# Nanobody swaps at a mixed charged and hydrophobic site on YncA

A site that interleaves charged groups with aromatic and aliphatic side chains poses a double problem: a binder must cover the nonpolar surface while compensating every polar group it strips of water. Such a site was examined here on the L-amino acid N-acyltransferase YncA from Paraliobacillus ryukyuensis.

Target sequence: MKIREAVLGDHQAIAKVHVDSWRETYRGIVPQTYLNQLSYADRATLWEKIIASDNTVFVAENEAGDIIGFGNGGKERSGDYPNYQGEVYALYLLTDYQQHGIGKKIVKEIASHLKGLQLNGVLIWVLADNPSVGFYQAIGGKKVDEESVDIGGKQLIEAAYGFDQTIFKS

Starting nanobody (VHH): QVQLVESGGGLVQAGGSLRLSCAASGSTRRIQEMGWYRQAPGKERELVAAIFVPLNITYYADSVKGRFTISRDNAKNTVYLQMNSLKPEDTAVYYCAADGIMSPFDYWGQGTQVTVSS

Predicted structure:
């Protein structure tokens, strides 16, 4: 299993992971009609633009060289969380690969990259009903906020988990 | 909750221009993407243009590249679509859309009609 920076040729594989991971994770939680409307092509266009810019995306490859996970981040947008100056904007893994510590490695790469940009600590927003919420707690995240959201007509809760420098300890 | 209000649609001759606006209100700090979709009679809704808000990165459907420009007023949660060199095939209902962190385009406006006459 290998983590590297994404290159432009990766954008379609990243889009596939994004849509497939979202559909797998949220089946039964968000409306099915909404999940059916997700577009691989629209996601590929987005990730092509992000990768072509100065914004670093990290990918995880299996032994066969297939991209099975990815994430990116940047500056935390609100300024309301002075201890968490960075934010993970996306973190997605195919379900079959979630138990191998890959998510923690991607978060570490993002946090290390952002620390190099003078952004200490990272914040991650996740739906509270996401089955992987225990993962964020297990890798040292502290719940620091929550907010109600409407997804496809259904009221859900998003929670913010903050990660300080302990993310770098084993 | 996020509410989206569109304005600026209308009738215009081919080659002309229109500017659409979409104001977002409510719990807007969690918006990751804002953009425009359109739906012509008998066709499926299609992406026109969008902004990935955290990085201010714009992207466009091939059919509108070079003619349409999406922009965002960072202070007001308002997104604009400047439509230049309009063609009759741009005739559609245009919908503003926004999403939260976990999915593309969860919130939709009611739509505004754009009609381009030849």

All structures and binding outcomes were model predictions, and experiments might show otherwise. Numbering is sequential along each chain rather than by an antibody scheme. Swaps were made in the binder's variable loops (CDR1 to CDR3), and each round began from the running best, which changed only where stated.

## Round 1

The swaps were p.Glu33Asp (CDR1) and p.Phe52Tyr (CDR2). Glu33 had formed a salt bridge with target Arg43, while Phe52 lay against target Leu46, Ile50 and Tyr89. In this model, the pair appeared to leave the binder far worse at binding. Asp33 kept the bridge, but Tyr52 lost Tyr89. A shorter acid or a hydroxyl in nonpolar surroundings may have been responsible.

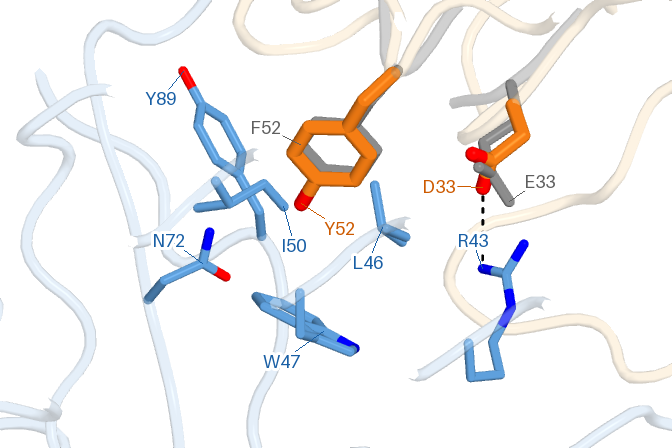
Binder swaps p.Glu33Asp and p.Phe52Tyr near target Arg43, Leu46, Ile50 and Tyr89, with old side chains gray, new ones orange and target residues blue. Throughout, dashed lines are the polar contacts of just the one model drawn; the description keeps to bonds found in a majority of the models.

## Round 2

This round combined p.Arg30Gly (CDR1) with p.Phe52His. Arg30 had bridged to target Glu87 and Glu158 and rested on Trp125; Phe52 covered the target's Leu46 patch. One would expect this variant to bind far more weakly than the running best. It could not be placed reliably on the target, so lost charge pairing and hydrophobic cover remained conjectural causes.

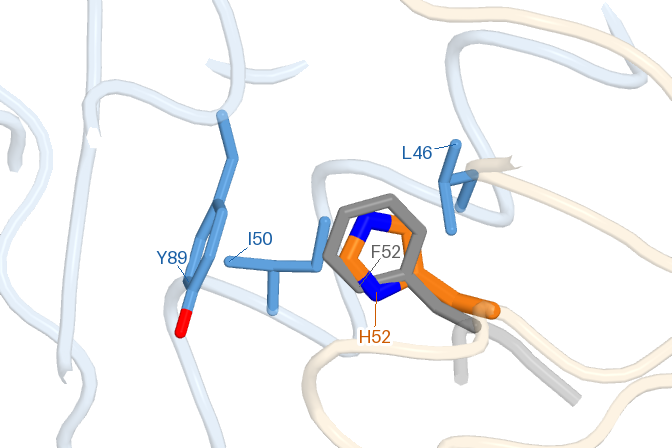
The p.Phe52His swap with target Leu46, Ile50 and Tyr89.

## Round 3

Next came p.Tyr59Phe (CDR2) and p.Asp106Thr (CDR3). Tyr59 had hydrogen-bonded to target Arg43 and touched Thr45 and Leu46; Asp106 met target Ile151 and, through its backbone, Tyr34. For this pair, the prediction was looser binding. Phe59 kept its packing and reached target Lys49 but lacked the Arg43 bond, while Thr106 only grazed the target. Either lost hydrogen bond could have mattered.

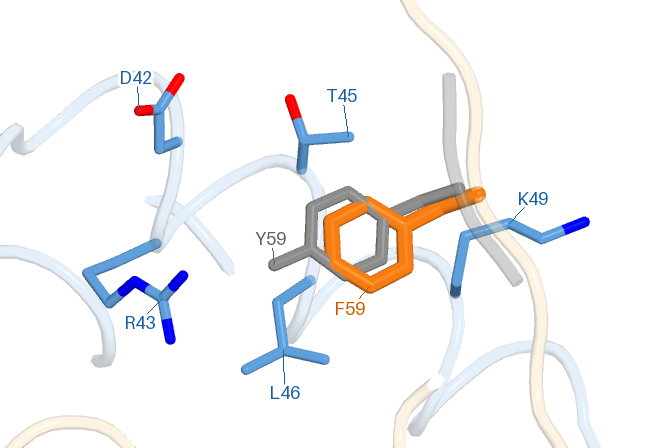
The p.Tyr59Phe swap with target Arg43, Thr45, Leu46 and Lys49.

## Round 4

Here p.Ser27Phe (CDR1) accompanied p.Tyr59Thr. Ser27 had scarcely reached target Glu147, whereas Tyr59 spanned target Arg43, Thr45 and Leu46. The computed binding outcome, relative to the running best, was a loss. Phe27 settled against Glu147, but Thr59 retained only Thr45, and binder Phe52 left target Tyr89. Threonine was possibly too short to replace the ring.

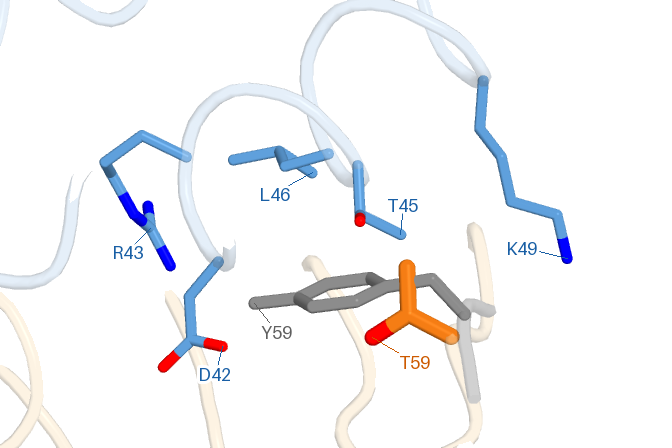
The p.Tyr59Thr swap with target Arg43, Thr45 and Leu46.

## Round 5

The swaps were p.Arg29Lys (CDR1) and p.Ser103Gly (CDR3). Arg29 had paired with target Asp80 and hydrogen-bonded to Tyr81; Ser103 rested on target Trp22. With both in place, the binder was predicted to bind better, and it became the running best. Lys29 added target Trp125 and salt bridges to Asp145 and Glu147. Gly103 made little contact, but the neighbouring backbone rearranged, bonding binder Ile101 to target Trp22 and binder Met102 to target His18. Better charge pairing, a more pliable loop or both may have helped.

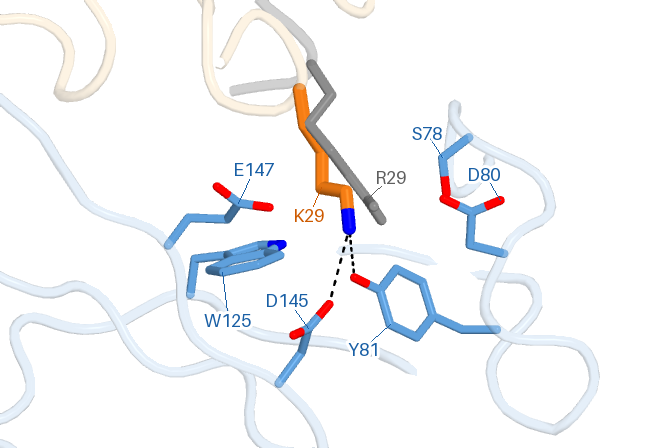
The p.Arg29Lys swap with target Asp80, Tyr81, Asp145 and Glu147.

## Round 6

This round joined p.Glu33Gln to p.Val53Trp (CDR2). Glu33 had paired with target Arg43, and Val53 skimmed target Arg77. In this model, the swaps appeared to leave binding much poorer. No dependable bound arrangement emerged. Neutralizing the acid or inserting a bulky indole could each have destabilized the interface.

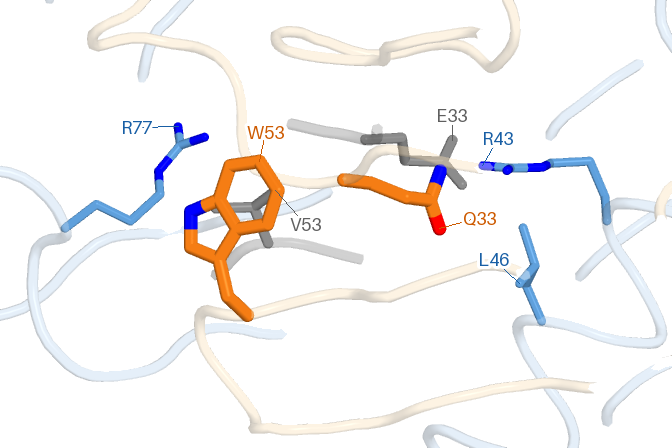
The p.Glu33Gln and p.Val53Trp swaps with target Arg43, Leu46 and Arg77.

## Round 7

The reversion p.Lys29Arg came with p.Pro104Gly (CDR3). Lys29 had bridged to target Asp80, Asp145 and Glu147; Pro104 nestled among target Trp22, Tyr34, Gln37 and Leu38. One would expect this variant to bind about as tightly as the running best, which was retained. Arg29 lost target Asp80 and Trp125, and Gly104 kept only a backbone bond to Tyr34. The contacts did not explain this tolerance, which cautioned against crediting lysine alone for round 5.

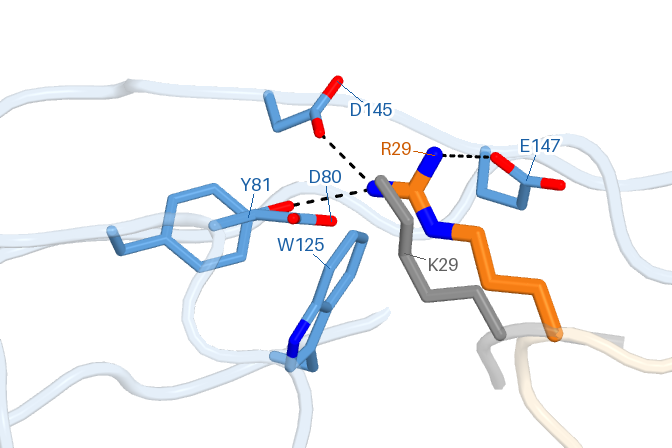
The p.Lys29Arg swap with target Asp80, Asp145 and Glu147.

## Round 8

Next were p.Phe52Leu and p.Ile101Leu (CDR3). Phe52 had covered target Leu46, Ile50 and Tyr89, while Ile101 contacted target Trp22 and Ile151. For this pair, the prediction was much looser binding. Leu52 missed Tyr89, and Leu101 shifted to target Tyr92, Leu127 and Glu158. The patch may have needed phenylalanine's flat, nonpolar ring, although the CDR3 shift could also have contributed.

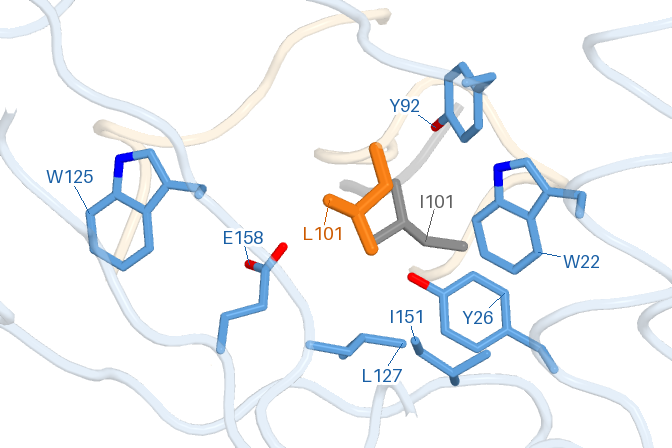
The p.Ile101Leu swap with target Trp22, Tyr92, Leu127 and Ile151.

## Round 9

Both p.Gly100Lys and p.Met102Ala lay in CDR3. Gly100 had hardly touched target Glu158; Met102 pressed against target His18, Trp47 and Ala90. The computed binding outcome was a gain over the running best, and both swaps were carried forward. Lys100 bridged to target Glu147, lay along Val149 and bonded through its backbone to Arg77. Ala102 preserved a backbone bond to His18. Binder Arg30 also gained Glu147, although binder Lys29 lost several partners. Added positive charge probably suited this acidic area, and the smaller alanine may have let the loop settle.

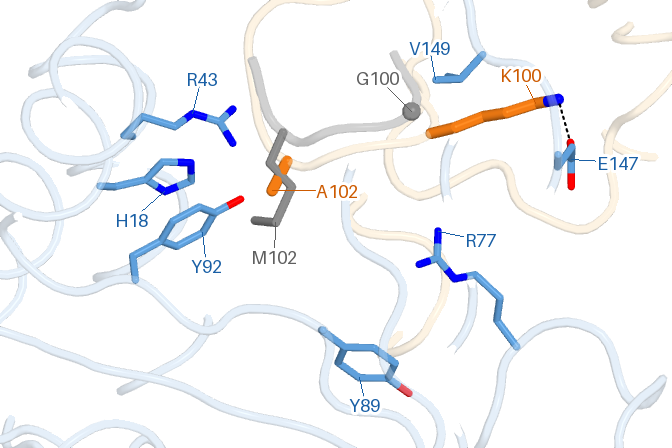
The p.Gly100Lys and p.Met102Ala swaps with target His18, Arg77, Glu147 and Val149.

## Round 10

The swaps were p.Glu33Leu and p.Ala102Val. Glu33 had held target Arg43, and the Ala102 backbone bonded to target His18. With these in place, the modelled binder plausibly bound far worse. Leu33 only brushed Arg43, and binder Tyr59 also lost its bond to that residue. Val102 touched His18 and Arg43 without the backbone bond. Depriving Arg43 of polar partners was a likely cost, perhaps compounded by valine's branching.

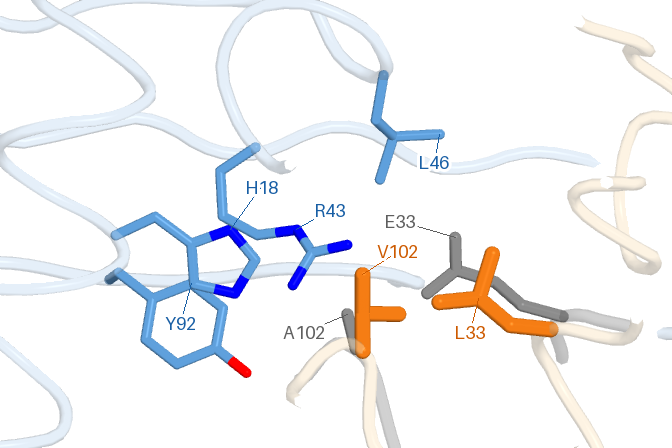
The p.Glu33Leu and p.Ala102Val swaps with target His18 and Arg43.

## Round 11

Here p.Arg30Phe accompanied p.Phe52Tyr. Arg30 had engaged target Arg77, Trp125, Glu147 and Glu158; Phe52 lay on target Leu46, Ile50 and Tyr89. One would expect this variant to bind far more weakly than the running best. Phe30 touched Trp125 and Glu147 but could form no salt bridges, a probable penalty. Tyr52 kept Tyr89 this time, so any cost of its hydroxyl was not simply lost packing.

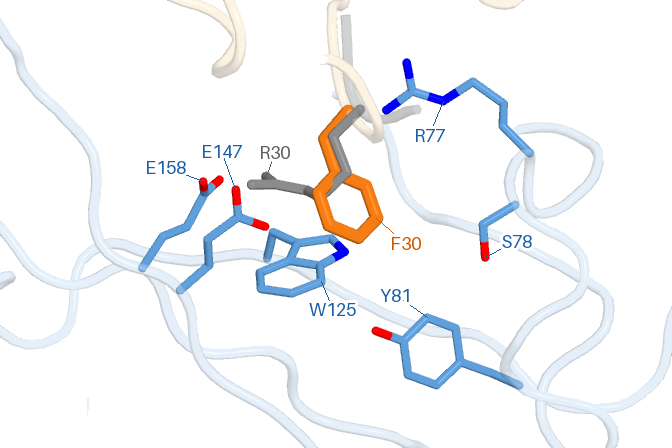
The p.Arg30Phe swap with target Trp125, Glu147 and Glu158.

## Round 12

CDR3 received p.Gly103Tyr and p.Tyr107Asn. Gly103 had sat loosely near target His18, Tyr34, Leu38 and Arg43; Tyr107 lay on target Asp150 and bonded to its backbone. The prediction was binding much like that of the running best, which stood. Tyr103 met Leu38 and Arg43 and hydrogen-bonded with target Trp22 and Ser39, whereas Asn107 had no lasting partner. Gain and loss may have cancelled, or neither mattered much.

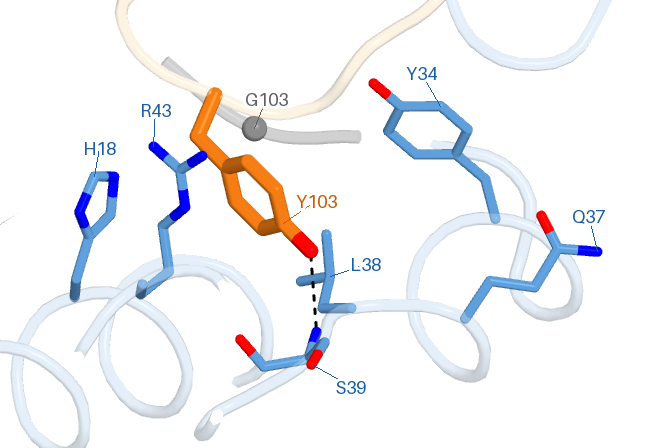
The p.Gly103Tyr swap with target Leu38, Ser39 and Arg43.

## Round 13

This round paired p.Ile31Glu (CDR1) with p.Ala102Pro. Ile31 had grazed target Arg77, and Ala102 bonded through its backbone to target His18. The computed binding outcome, against the running best, was a large loss. Glu31 remained peripheral, while Pro102 made backbone bonds to target His18 and Trp22. These contacts offered no explanation; loop strain from proline or an unpaired carboxylate remained possibilities.

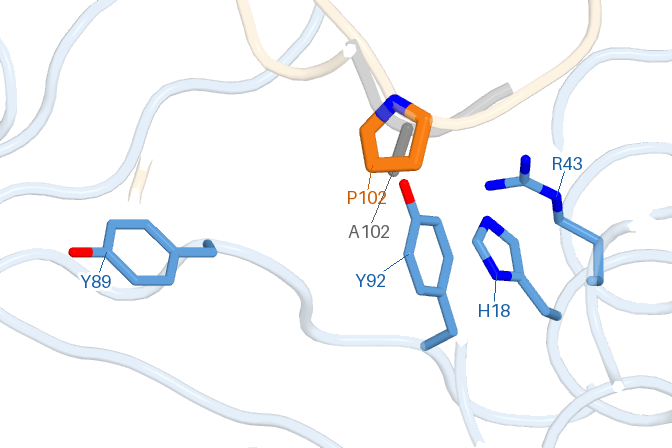
The p.Ala102Pro swap with target His18, Arg43, Tyr89 and Tyr92.

## Round 14

The swaps were p.Arg30Asp and p.Tyr107Thr. Arg30 had bridged to target Glu147 and Glu158, and Tyr107 contacted target Asp150. With both in place, the modelled binder plausibly bound worse. Asp30 stayed on target Trp125 but set a negative charge beside Glu147, while Thr107 disengaged. Charge reversal seemed the likelier cause, since losing Tyr107 had been tolerated in round 12, albeit alongside another swap.

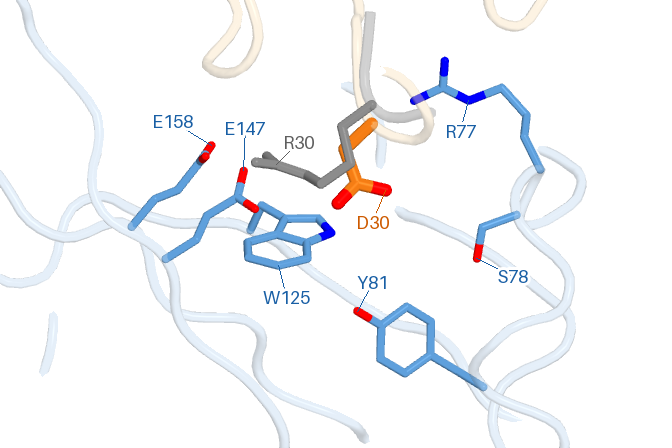
The p.Arg30Asp swap with target Trp125, Glu147 and Glu158.

## Round 15

Next came p.Ile57Val (CDR2) and p.Asp106Asn. Ile57 had touched target Lys49 and Ile50, and Asp106 rested on target Tyr34. In this model, the pair appeared to leave the binder better at binding, and both swaps were kept. Val57 retained its partners. Asn106 added target Ile151 and a bond to the Asp150 backbone, which binder Tyr107 released. Unlike a carboxylate, an amide can donate a hydrogen bond and avoids repelling Asp150, a plausible but unisolated benefit.

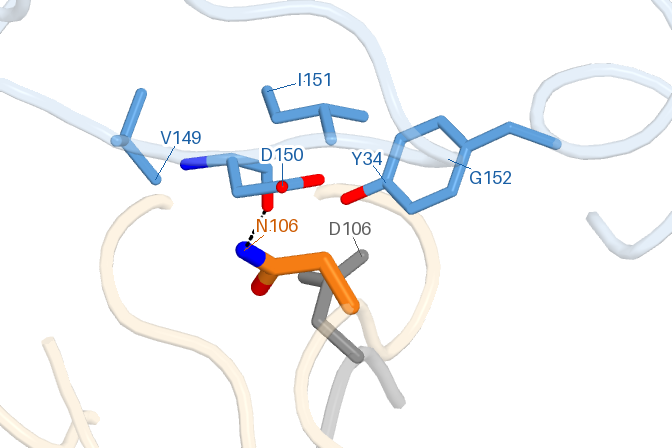
The p.Asp106Asn swap with target Tyr34, Asp150 and Ile151.

## Round 16

CDR2 received p.Leu55Pro and p.Tyr59His. Binder Leu55 had contacted target Ile50, Asn55 and Tyr89; Tyr59 engaged target Arg43, Thr45 and Leu46. For this pair, the prediction was much looser binding. Pro55 lost Tyr89, and His59 touched only target Thr45 and Lys49. Thinner hydrophobic cover and the missing Arg43 bond may both have contributed.

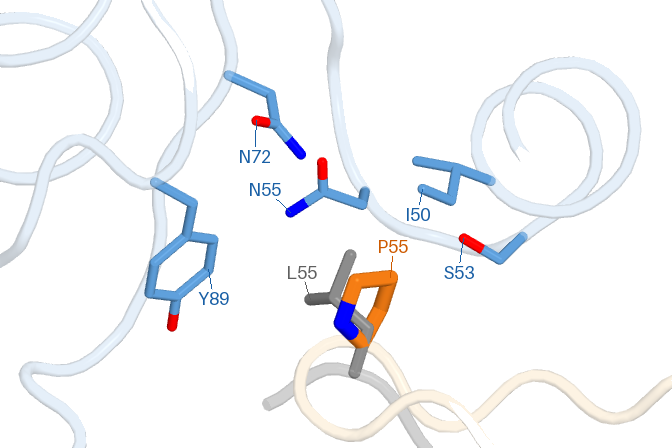
The p.Leu55Pro swap with target Ile50, Asn55 and Tyr89.

## The overall best design

The round 15 variant was the best overall and was predicted to bind far better than the start. It carried p.Arg29Lys, p.Ile57Val, p.Gly100Lys, p.Met102Ala, p.Ser103Gly and p.Asp106Asn.

Final sequence: QVQLVESGGGLVQAGGSLRLSCAASGSTKRIQEMGWYRQAPGKERELVAAIFVPLNVTYYADSVKGRFTISRDNAKNTVYLQMNSLKPEDTAVYYCAADKIAGPFNYWGQGTQVTVSS

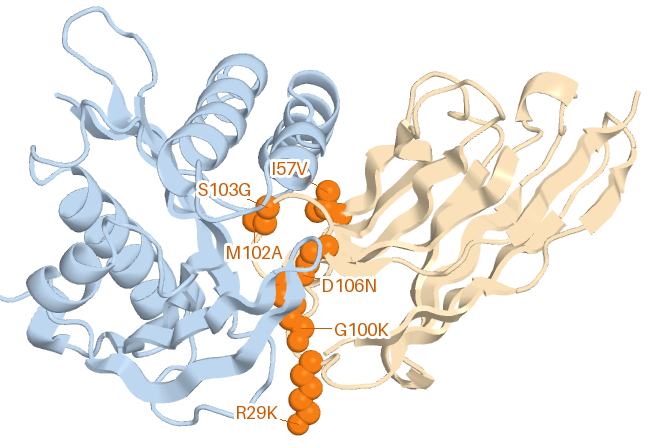
The whole final complex, with the target pale blue, the binder pale orange and side chains differing from the start as orange spheres.

## What this target wants from a binder

Because swaps always came in pairs, preferences at single positions remained inferences. The predictions favored positive side chains at binder positions 29, 30 and 100, facing target Asp80, Glu147 and Glu158. They favored binder Glu33 and Tyr59 as polar partners for target Arg43, and nonpolar Phe52, Leu55 and Val57 over the target patch around Leu46, Ile50 and Tyr89. In CDR3, they favored Ile101 against target Trp22 and Leu127, a small alanine at 102 beside target His18, and a neutral amide at 106 near target Asp150. Binder positions 103, 104 and 107 appeared more forgiving.

The predictions argued against replacing binder Glu33, Phe52 or Tyr59, even conservatively, against removing or reversing the charge at position 30, and against valine or proline at position 102.